The target is the head-tail adaptor protein: MNLKPGDMNCRIAISYVQSGRGPLGEPLPEKQVESGKAWAKRELVSGRKVRTLDQQQVVETCLFTVYPGVLVDIDWKITTKNLVYTVRNIDRKTDRIIITGEADGRHDRAGD

The starting nanobody is: EVQLLESGGGEVQPGGSLRLSCAASGSVTRNSVMSWYRQAPGKQREWVSSITYEGLAQYAESVKGRFTISRDNAKNTLYLQMSSLRAEDTAVYYCARYDYPPGEPGKPTTYWGQGTLVTVKP

In silico complex, binder last:
Amino acid sequence: MNLKPGDMNCRIAISYVQSGRGPLGEPLPEKQVESGKAWAKRELVSGRKVRTLDQQQVVETCLFTVYPGVLVDIDWKITTKNLVYTVRNIDRKTDRIIITGEADGRHDRAGD
Amino acid sequence: EVQLLESGGGEVQPGGSLRLSCAASGSVTRNSVMSWYRQAPGKQREWVSSITYEGLAQYAESVKGRFTISRDNAKNTLYLQMSSLRAEDTAVYYCARYDYPPGEPGKPTTYWGQGTLVTVKP
């Protein structure tokens, strides 16, 4: 299936949490580090209901398709205009990367 | 035009090491990403590792800790250091280069090498 640049209309920021230790082995504060930004094709897969502790939560799952070379890994964050997703799966094809992102059960916000 | 030529493949015993090289002709671009893929007989080509011009690398889970990707931008050459080789690493290894136009978004120009065979004998 051809990937058209016009379908790449969702601006995303990709980030991870950096953990480290100082020269004496002490834990340093964690910080969110933006690895990059990209235009992605965003496709809604499901708003699945997930039952936890006898409560229902909605987990929104989207596919984000980007061109190859975008840095991304499991458990990293994808921030869109509306929501923040956690990367759950990455399918690296020869001409695209297909990222499965899940918004947390509380639907984290990217900011208004 | 960019041409990619892989080398360094060969036969090795399990637990052995090999270093693959991919020499690129043509210009070096700062908007390039270079990657290794492999294709075992009867299987689809699968991603192994990628590295940006700045040196940031990502690896398939199956090779993490055993393979190291690097690039020498001055020599326009991509490397894959493979260690602790296993029978399942037997494949033709392909070099790919993705050249992005200035700015975003843009479809990259993709270049492929012809591949180099790595055989891990049981």
């Amino acid at each position: 299936m051809n990937l058209k640049p016009g379908d790449m209309n969702c601006r995303i920021a990709i980030s991870y949490v950096q953990s480290g230790r100082g020269p004496l082995g002490e834990p340093l504060p964690e910080k969110q580090v933006e690895s990059g930004k990209a235009w992605a094709k965003r496709e809604l897969v499901s708003g699945r209901k997930v039952r936890t502790l006898d409560q229902q939560q909605v987990v929104e799952t989207c596919l984000f398709t980007v061109y190859p070379g975008v840095l991304v890994d499991i458990d990293w964050k994808i921030t869109t205009k509306n929501l923040v997703y956690t990367v759950r799966n990455i399918d690296r094809k020869t001409d695209r990367i297909i990222i499965t992102g899940e918004a947390d059960g509380r639907h984290d916000r990217a900011g208004d | 035009e960019v041409q990619l030529l892989e080398s360094g493949g060969g036969e090795v015993q399990p637990g052995g090491s090999l270093r693959l090289s991919c020499a690129a002709s043509g210009s070096v671009t700062r908007n390039s990403v270079m990657s290794w893929y492999r294709q075992a007989p009867g299987k689809q080509r699968e991603w192994v590792s990628s590295i940006t011009y700045e040196g940031l690398a990502q690896y398939a889970e199956s090779v993490k800790g055993r393979f190291t990707i690097s690039r020498d931008n001055a020599k326009n050459t991509l490397y894959l250091q493979m260690s602790s080789l296993r029978a399942e690493d037997t494949a033709v290894y392909y070099c790919a280069r993705y050249d992005y136009p200035p700015g975003e978004p843009g479809k990259p120009t993709t270049y492929w090498g012809q591949g180099t065979l790595v055989t891990v004998k049981p």

All structures and effects described here come from computation, and none from experiment.

Our calculations indicate that T52→N strongly favors complex formation. This binder residue, in CDR2, lies against target L71 both before and after. Elsewhere, binder E104 loses its salt bridge to target R11, and binder W112 leaves target T94, so the contacts do not explain the gain. The mutant becomes the reference, the best design so far, on which further edits are made and judged.

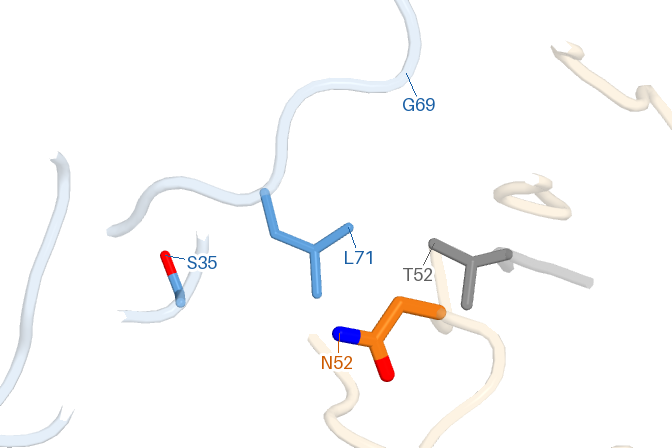
T52→N, with the old side chain in gray, the new one in orange, and target S35, G69 and L71 in blue. In every panel, a dashed line is a polar contact in that particular model; a bond that most other predictions lack is treated as absent in the text.

With L56→W, the binder is expected to bind less tightly. The CDR2 leucine already meets a hydrophobic patch of target Y16, L71 and W76, and tryptophan reaches only the same residues. Although the binder framework gains contact with target T94, the rigid ring may fit the patch less comfortably. Leucine stays.

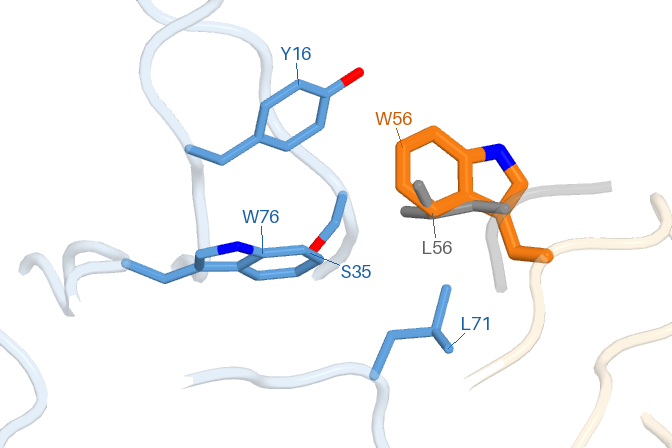
L56→W beside target Y16, S35, L71 and W76.

What Y98→G produces is much weaker predicted binding. In the reference, this CDR3 tyrosine covers P68 and G69 in a target loop; with glycine, the binder cannot be placed reliably. Removing the ring probably both empties that space and loosens CDR3, and the edit is dropped.

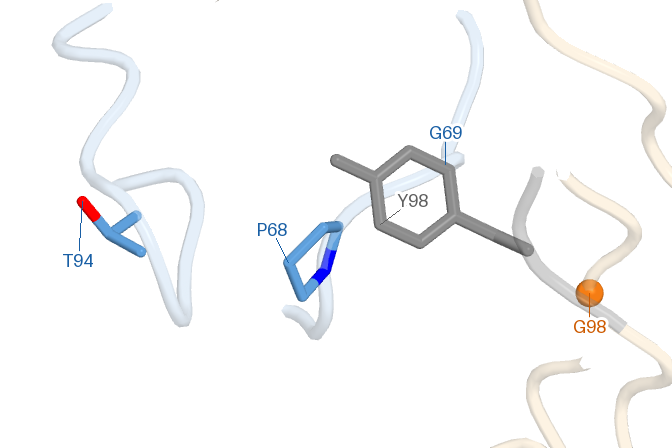
Y98→G near target P68, G69 and T94.

Once P108→L is made, the binder is predicted to grip the target far more loosely than the reference does. The CDR3 proline rests on target Y67, whereas the mutant has no dependable binding geometry. Proline stacks well on aromatic rings and restrains the backbone, and either role may matter here, so it is kept.

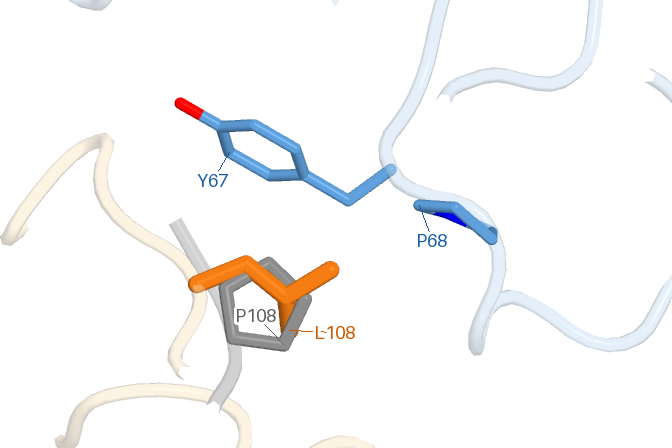
P108→L with target Y67 and P68.

Carrying V33→L, the nanobody is computed to be a much weaker binder. Valine in CDR1 touches target G69, and leucine adds target L71, with further contacts appearing elsewhere. More contact need not mean better fit: the longer side chain may crowd the target loop. Valine is retained.

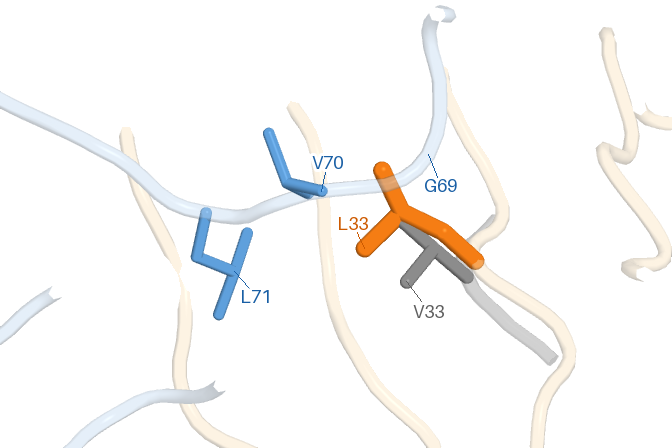
V33→L next to target G69, V70 and L71.

The calculations indicate that K107→W disfavors complex formation. The CDR3 lysine lies along target Y67, and tryptophan also reaches target P5. Meanwhile, binder P105 shifts from target W39 to K37 and A38, suggesting that the loop makes room for the large ring at some cost. The reference is unchanged.

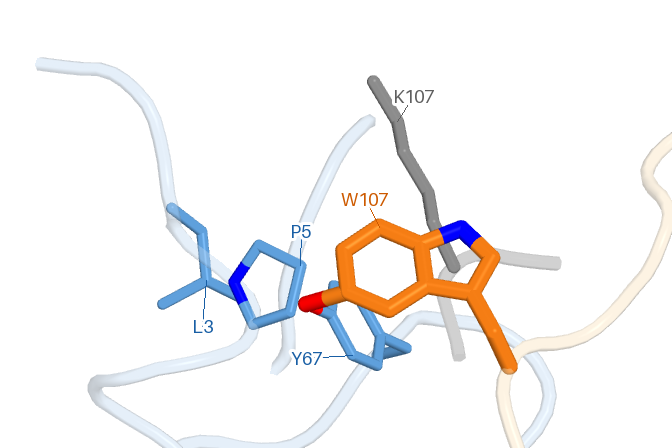
K107→W among target L3, P5 and Y67.

With Q58→N, binding is expected to be far less tight. The CDR2 glutamine contacts target L71 and V72 and hydrogen-bonds to the V72 backbone. The mutant binder sits differently, with asparagine bonding to the backbone of target P27 and touching P29. Being one methylene shorter, it may be unable to reach the original site. Glutamine stays.

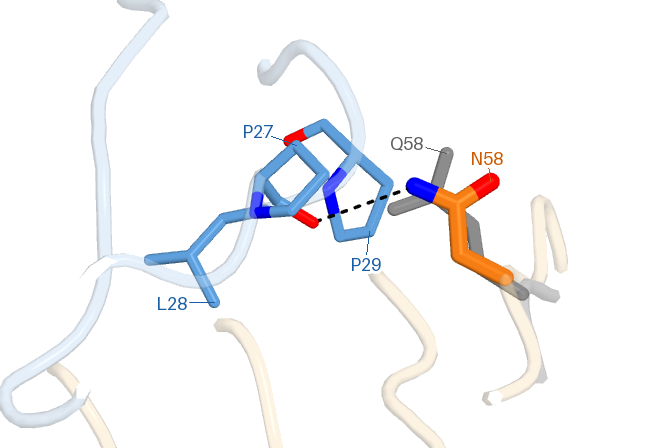
Q58→N near target P27, L28 and P29, with the old binder overlaid on the new pose.

N52→W produces a large drop in predicted binding. Asparagine sits against target L71, but with tryptophan no trustworthy complex emerges. Since both threonine and asparagine are accommodated, space here is probably too limited for a double ring. The reference keeps N52.

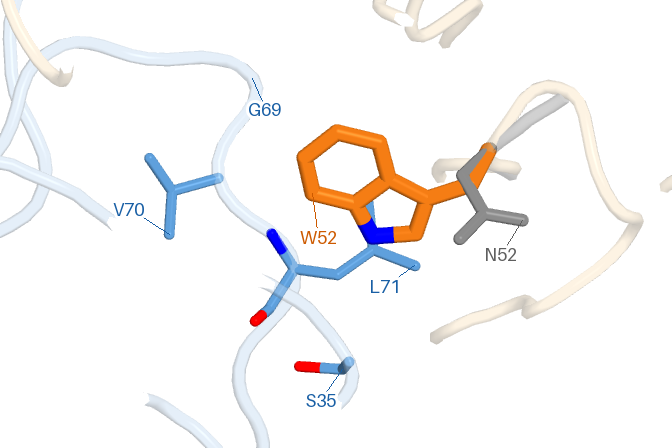
N52→W, laid onto the earlier design's pose, with target S35, G69, V70 and L71.

Once P108→Y is made, the modelled grip is far looser than the reference's. Tyrosine might seem a natural replacement for proline against target Y67, yet the binder's placement becomes uncertain, as it does with leucine. This points to proline's compact shape or backbone restraint, and proline remains.

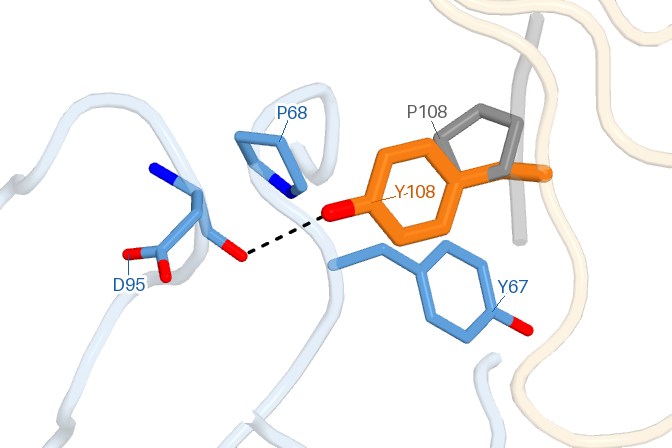
P108→Y alongside target Y67, P68 and D95.

Carrying P105→W, the nanobody is predicted to be a stronger binder than the reference. This CDR3 proline touches target W39, while tryptophan lies over K37 and A38 on the same strand. Binder Y100 also gains a hydrogen bond to the backbone of target V70. A broad ring plausibly suits the nonpolar surface offered by alanine and the stem of lysine. This mutant is the new reference.

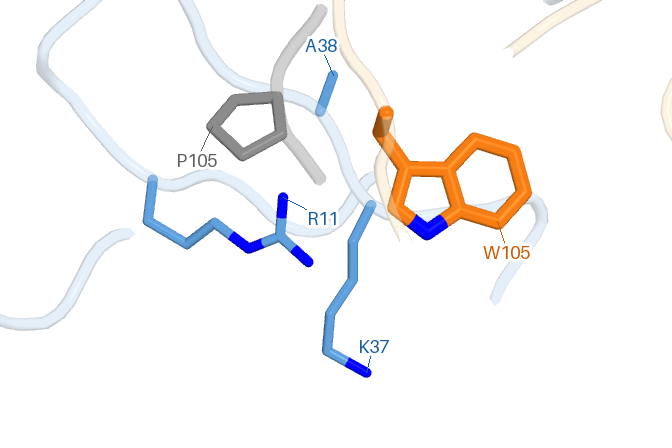
P105→W by target R11, K37 and A38, with the old binder overlaid on the new pose.

Our calculations indicate that Y98→I works against complex formation. Isoleucine keeps tyrosine's contacts with target P68 and G69, but its neighbors adjust: binder Y100 trades a backbone hydrogen bond at target V70 for one at Y67, and binder W105 trades target A38 for W39. A branched chain probably covers the loop less well than a flat ring, so Y98 stays.

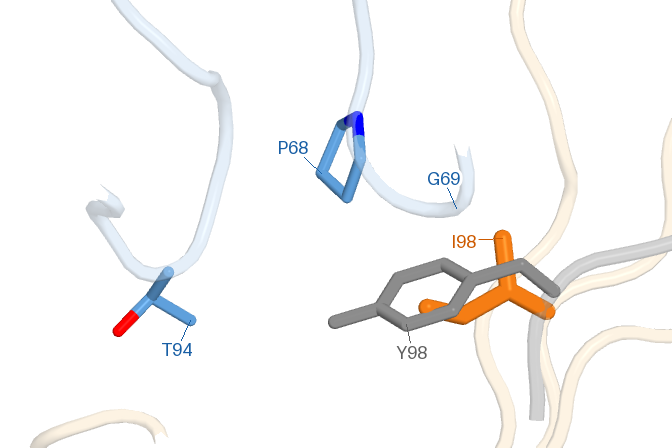
Y98→I with target P68, G69 and T94.

With S50→F, the binder is expected to bind much less tightly. The CDR2 serine only grazes target L71, which might suggest room to fill, but the mutant finds no convincing position on the target. Phenylalanine likely overfills the gap, and serine is retained.

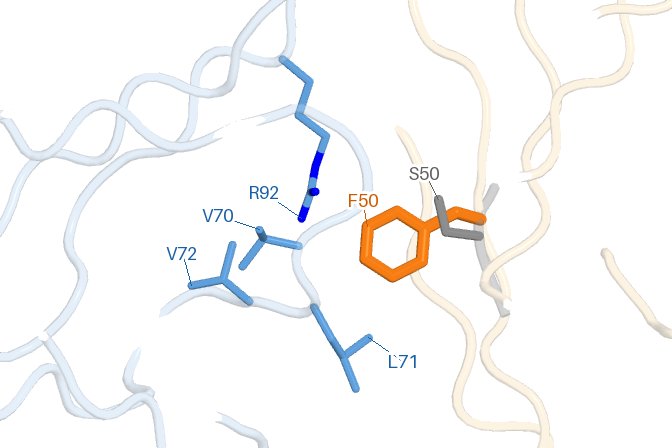
S50→F beside target V70, L71, V72 and R92.

What Q58→K produces is essentially unaltered binding in the prediction. In the current reference, glutamine hydrogen-bonds to target R92 as well as the V72 backbone. Lysine gives up those bonds, stays against target L71, reaches W76 and forms a salt bridge with D73. The exchange seems about even, consistent with a need for length here. Without a gain, the reference keeps Q58.

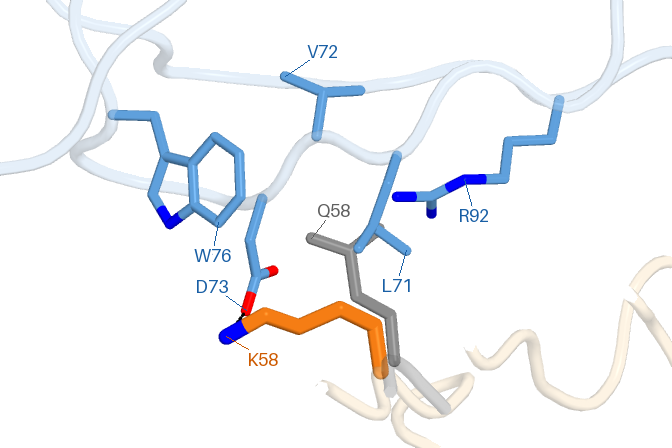
Q58→K among target L71, V72, D73, W76 and R92.

Once Y98→F is made, the binder is predicted to hold the target more loosely. The ring still covers target P68 and G69, while binder W105 loses touch with target A38. The missing hydroxyl apparently matters. It may contribute through a hydrogen bond to the backbone of target T94, which Y98 makes in the starting design, though that bond is not evident in the reference. Tyrosine is kept.

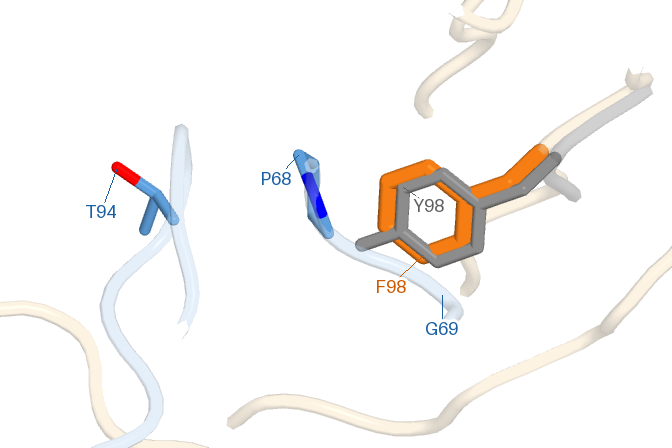
Y98→F next to target P68, G69 and T94.

Carrying K107→F, the nanobody is computed to be a stronger binder. Where lysine meets only target Y67, phenylalanine nestles among target P5, M8, W39 and Y67. Binder W105 gains contact with target R11 and a hydrogen bond to the I12 backbone, and the backbone of binder R45 bonds to target T94, although binder Y100 loses its bond to target V70. A single ring seems to fit this hydrophobic cluster better than tryptophan, but K107→W was tested with proline at binder position 105, so the comparison is imperfect. The mutant becomes the reference.

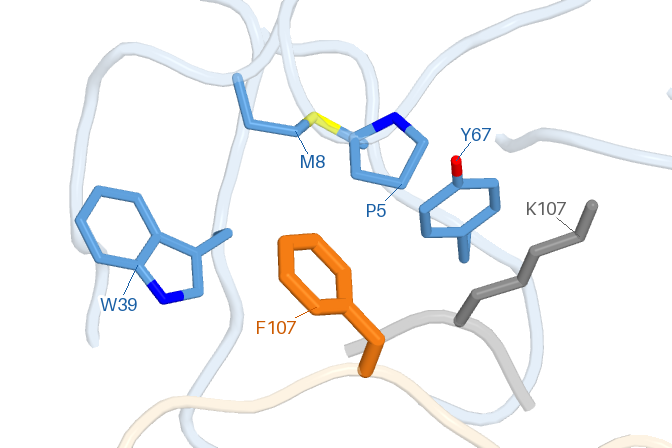
K107→F with target P5, M8, W39 and Y67.

The calculations indicate that E104→D strongly disfavors complex formation. The CDR3 glutamate has no lasting target contact, whereas aspartate forms a salt bridge with target R11. However, binder W105 loses target R11, binder Y100 comes away from target V70, and binder R45 loses its bond to target T94. The shorter acid may pull the loop out of a better arrangement, so the edit is dropped.

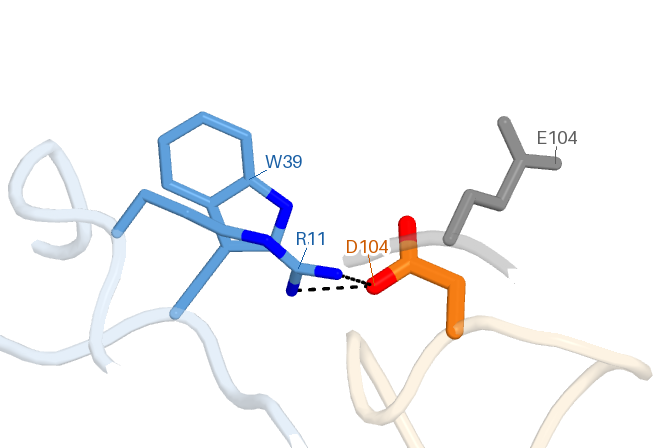
E104→D near target R11 and W39.

The best design overall carries T52→N/P105→W/K107→F and is predicted to bind far better than the start: EVQLLESGGGEVQPGGSLRLSCAASGSVTRNSVMSWYRQAPGKQREWVSSINYEGLAQYAESVKGRFTISRDNAKNTLYLQMSSLRAEDTAVYYCARYDYPPGEWGFPTTYWGQGTLVTVKP

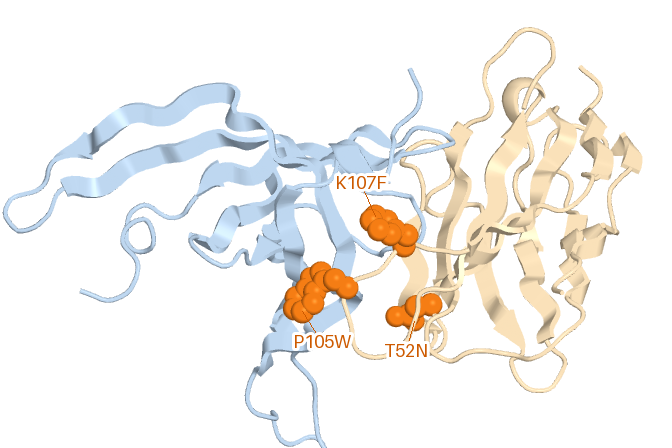
The whole final complex, with the target in pale blue, the binder in pale orange, and the side chains that differ from the start as orange spheres.

For this target, the predictions favor a binder that closely covers the loop from Y67 to D73 and extends aromatic side chains onto the surface beside it. In the binder's CDR3, that means tryptophan at 105 over the target strands bearing R11, I12 and K37 to W39, phenylalanine at 107 among target P5, M8, W39 and Y67, and proline at 108 against target Y67. Binder position 98 does best with tyrosine, hydroxyl included, over target P68 and G69.

Around target G69 and L71, the predictions favor modest binder side chains: valine at 33, serine at 50, asparagine at 52 and leucine at 56. Position 58 prefers a long polar residue, either glutamine or lysine. Binder Y100 bonds to the target loop's backbone, framework W47 meets target R92, and framework R45 and W112 meet target T94, though no edit tests these positions.

The predictions argue against adding bulk at binder positions 33, 50 and 56, placing a large ring at 52, replacing Y98 or P108, and shortening Q58 or E104. They favor a new contact, even a salt bridge, only when the rest of the interface can afford it.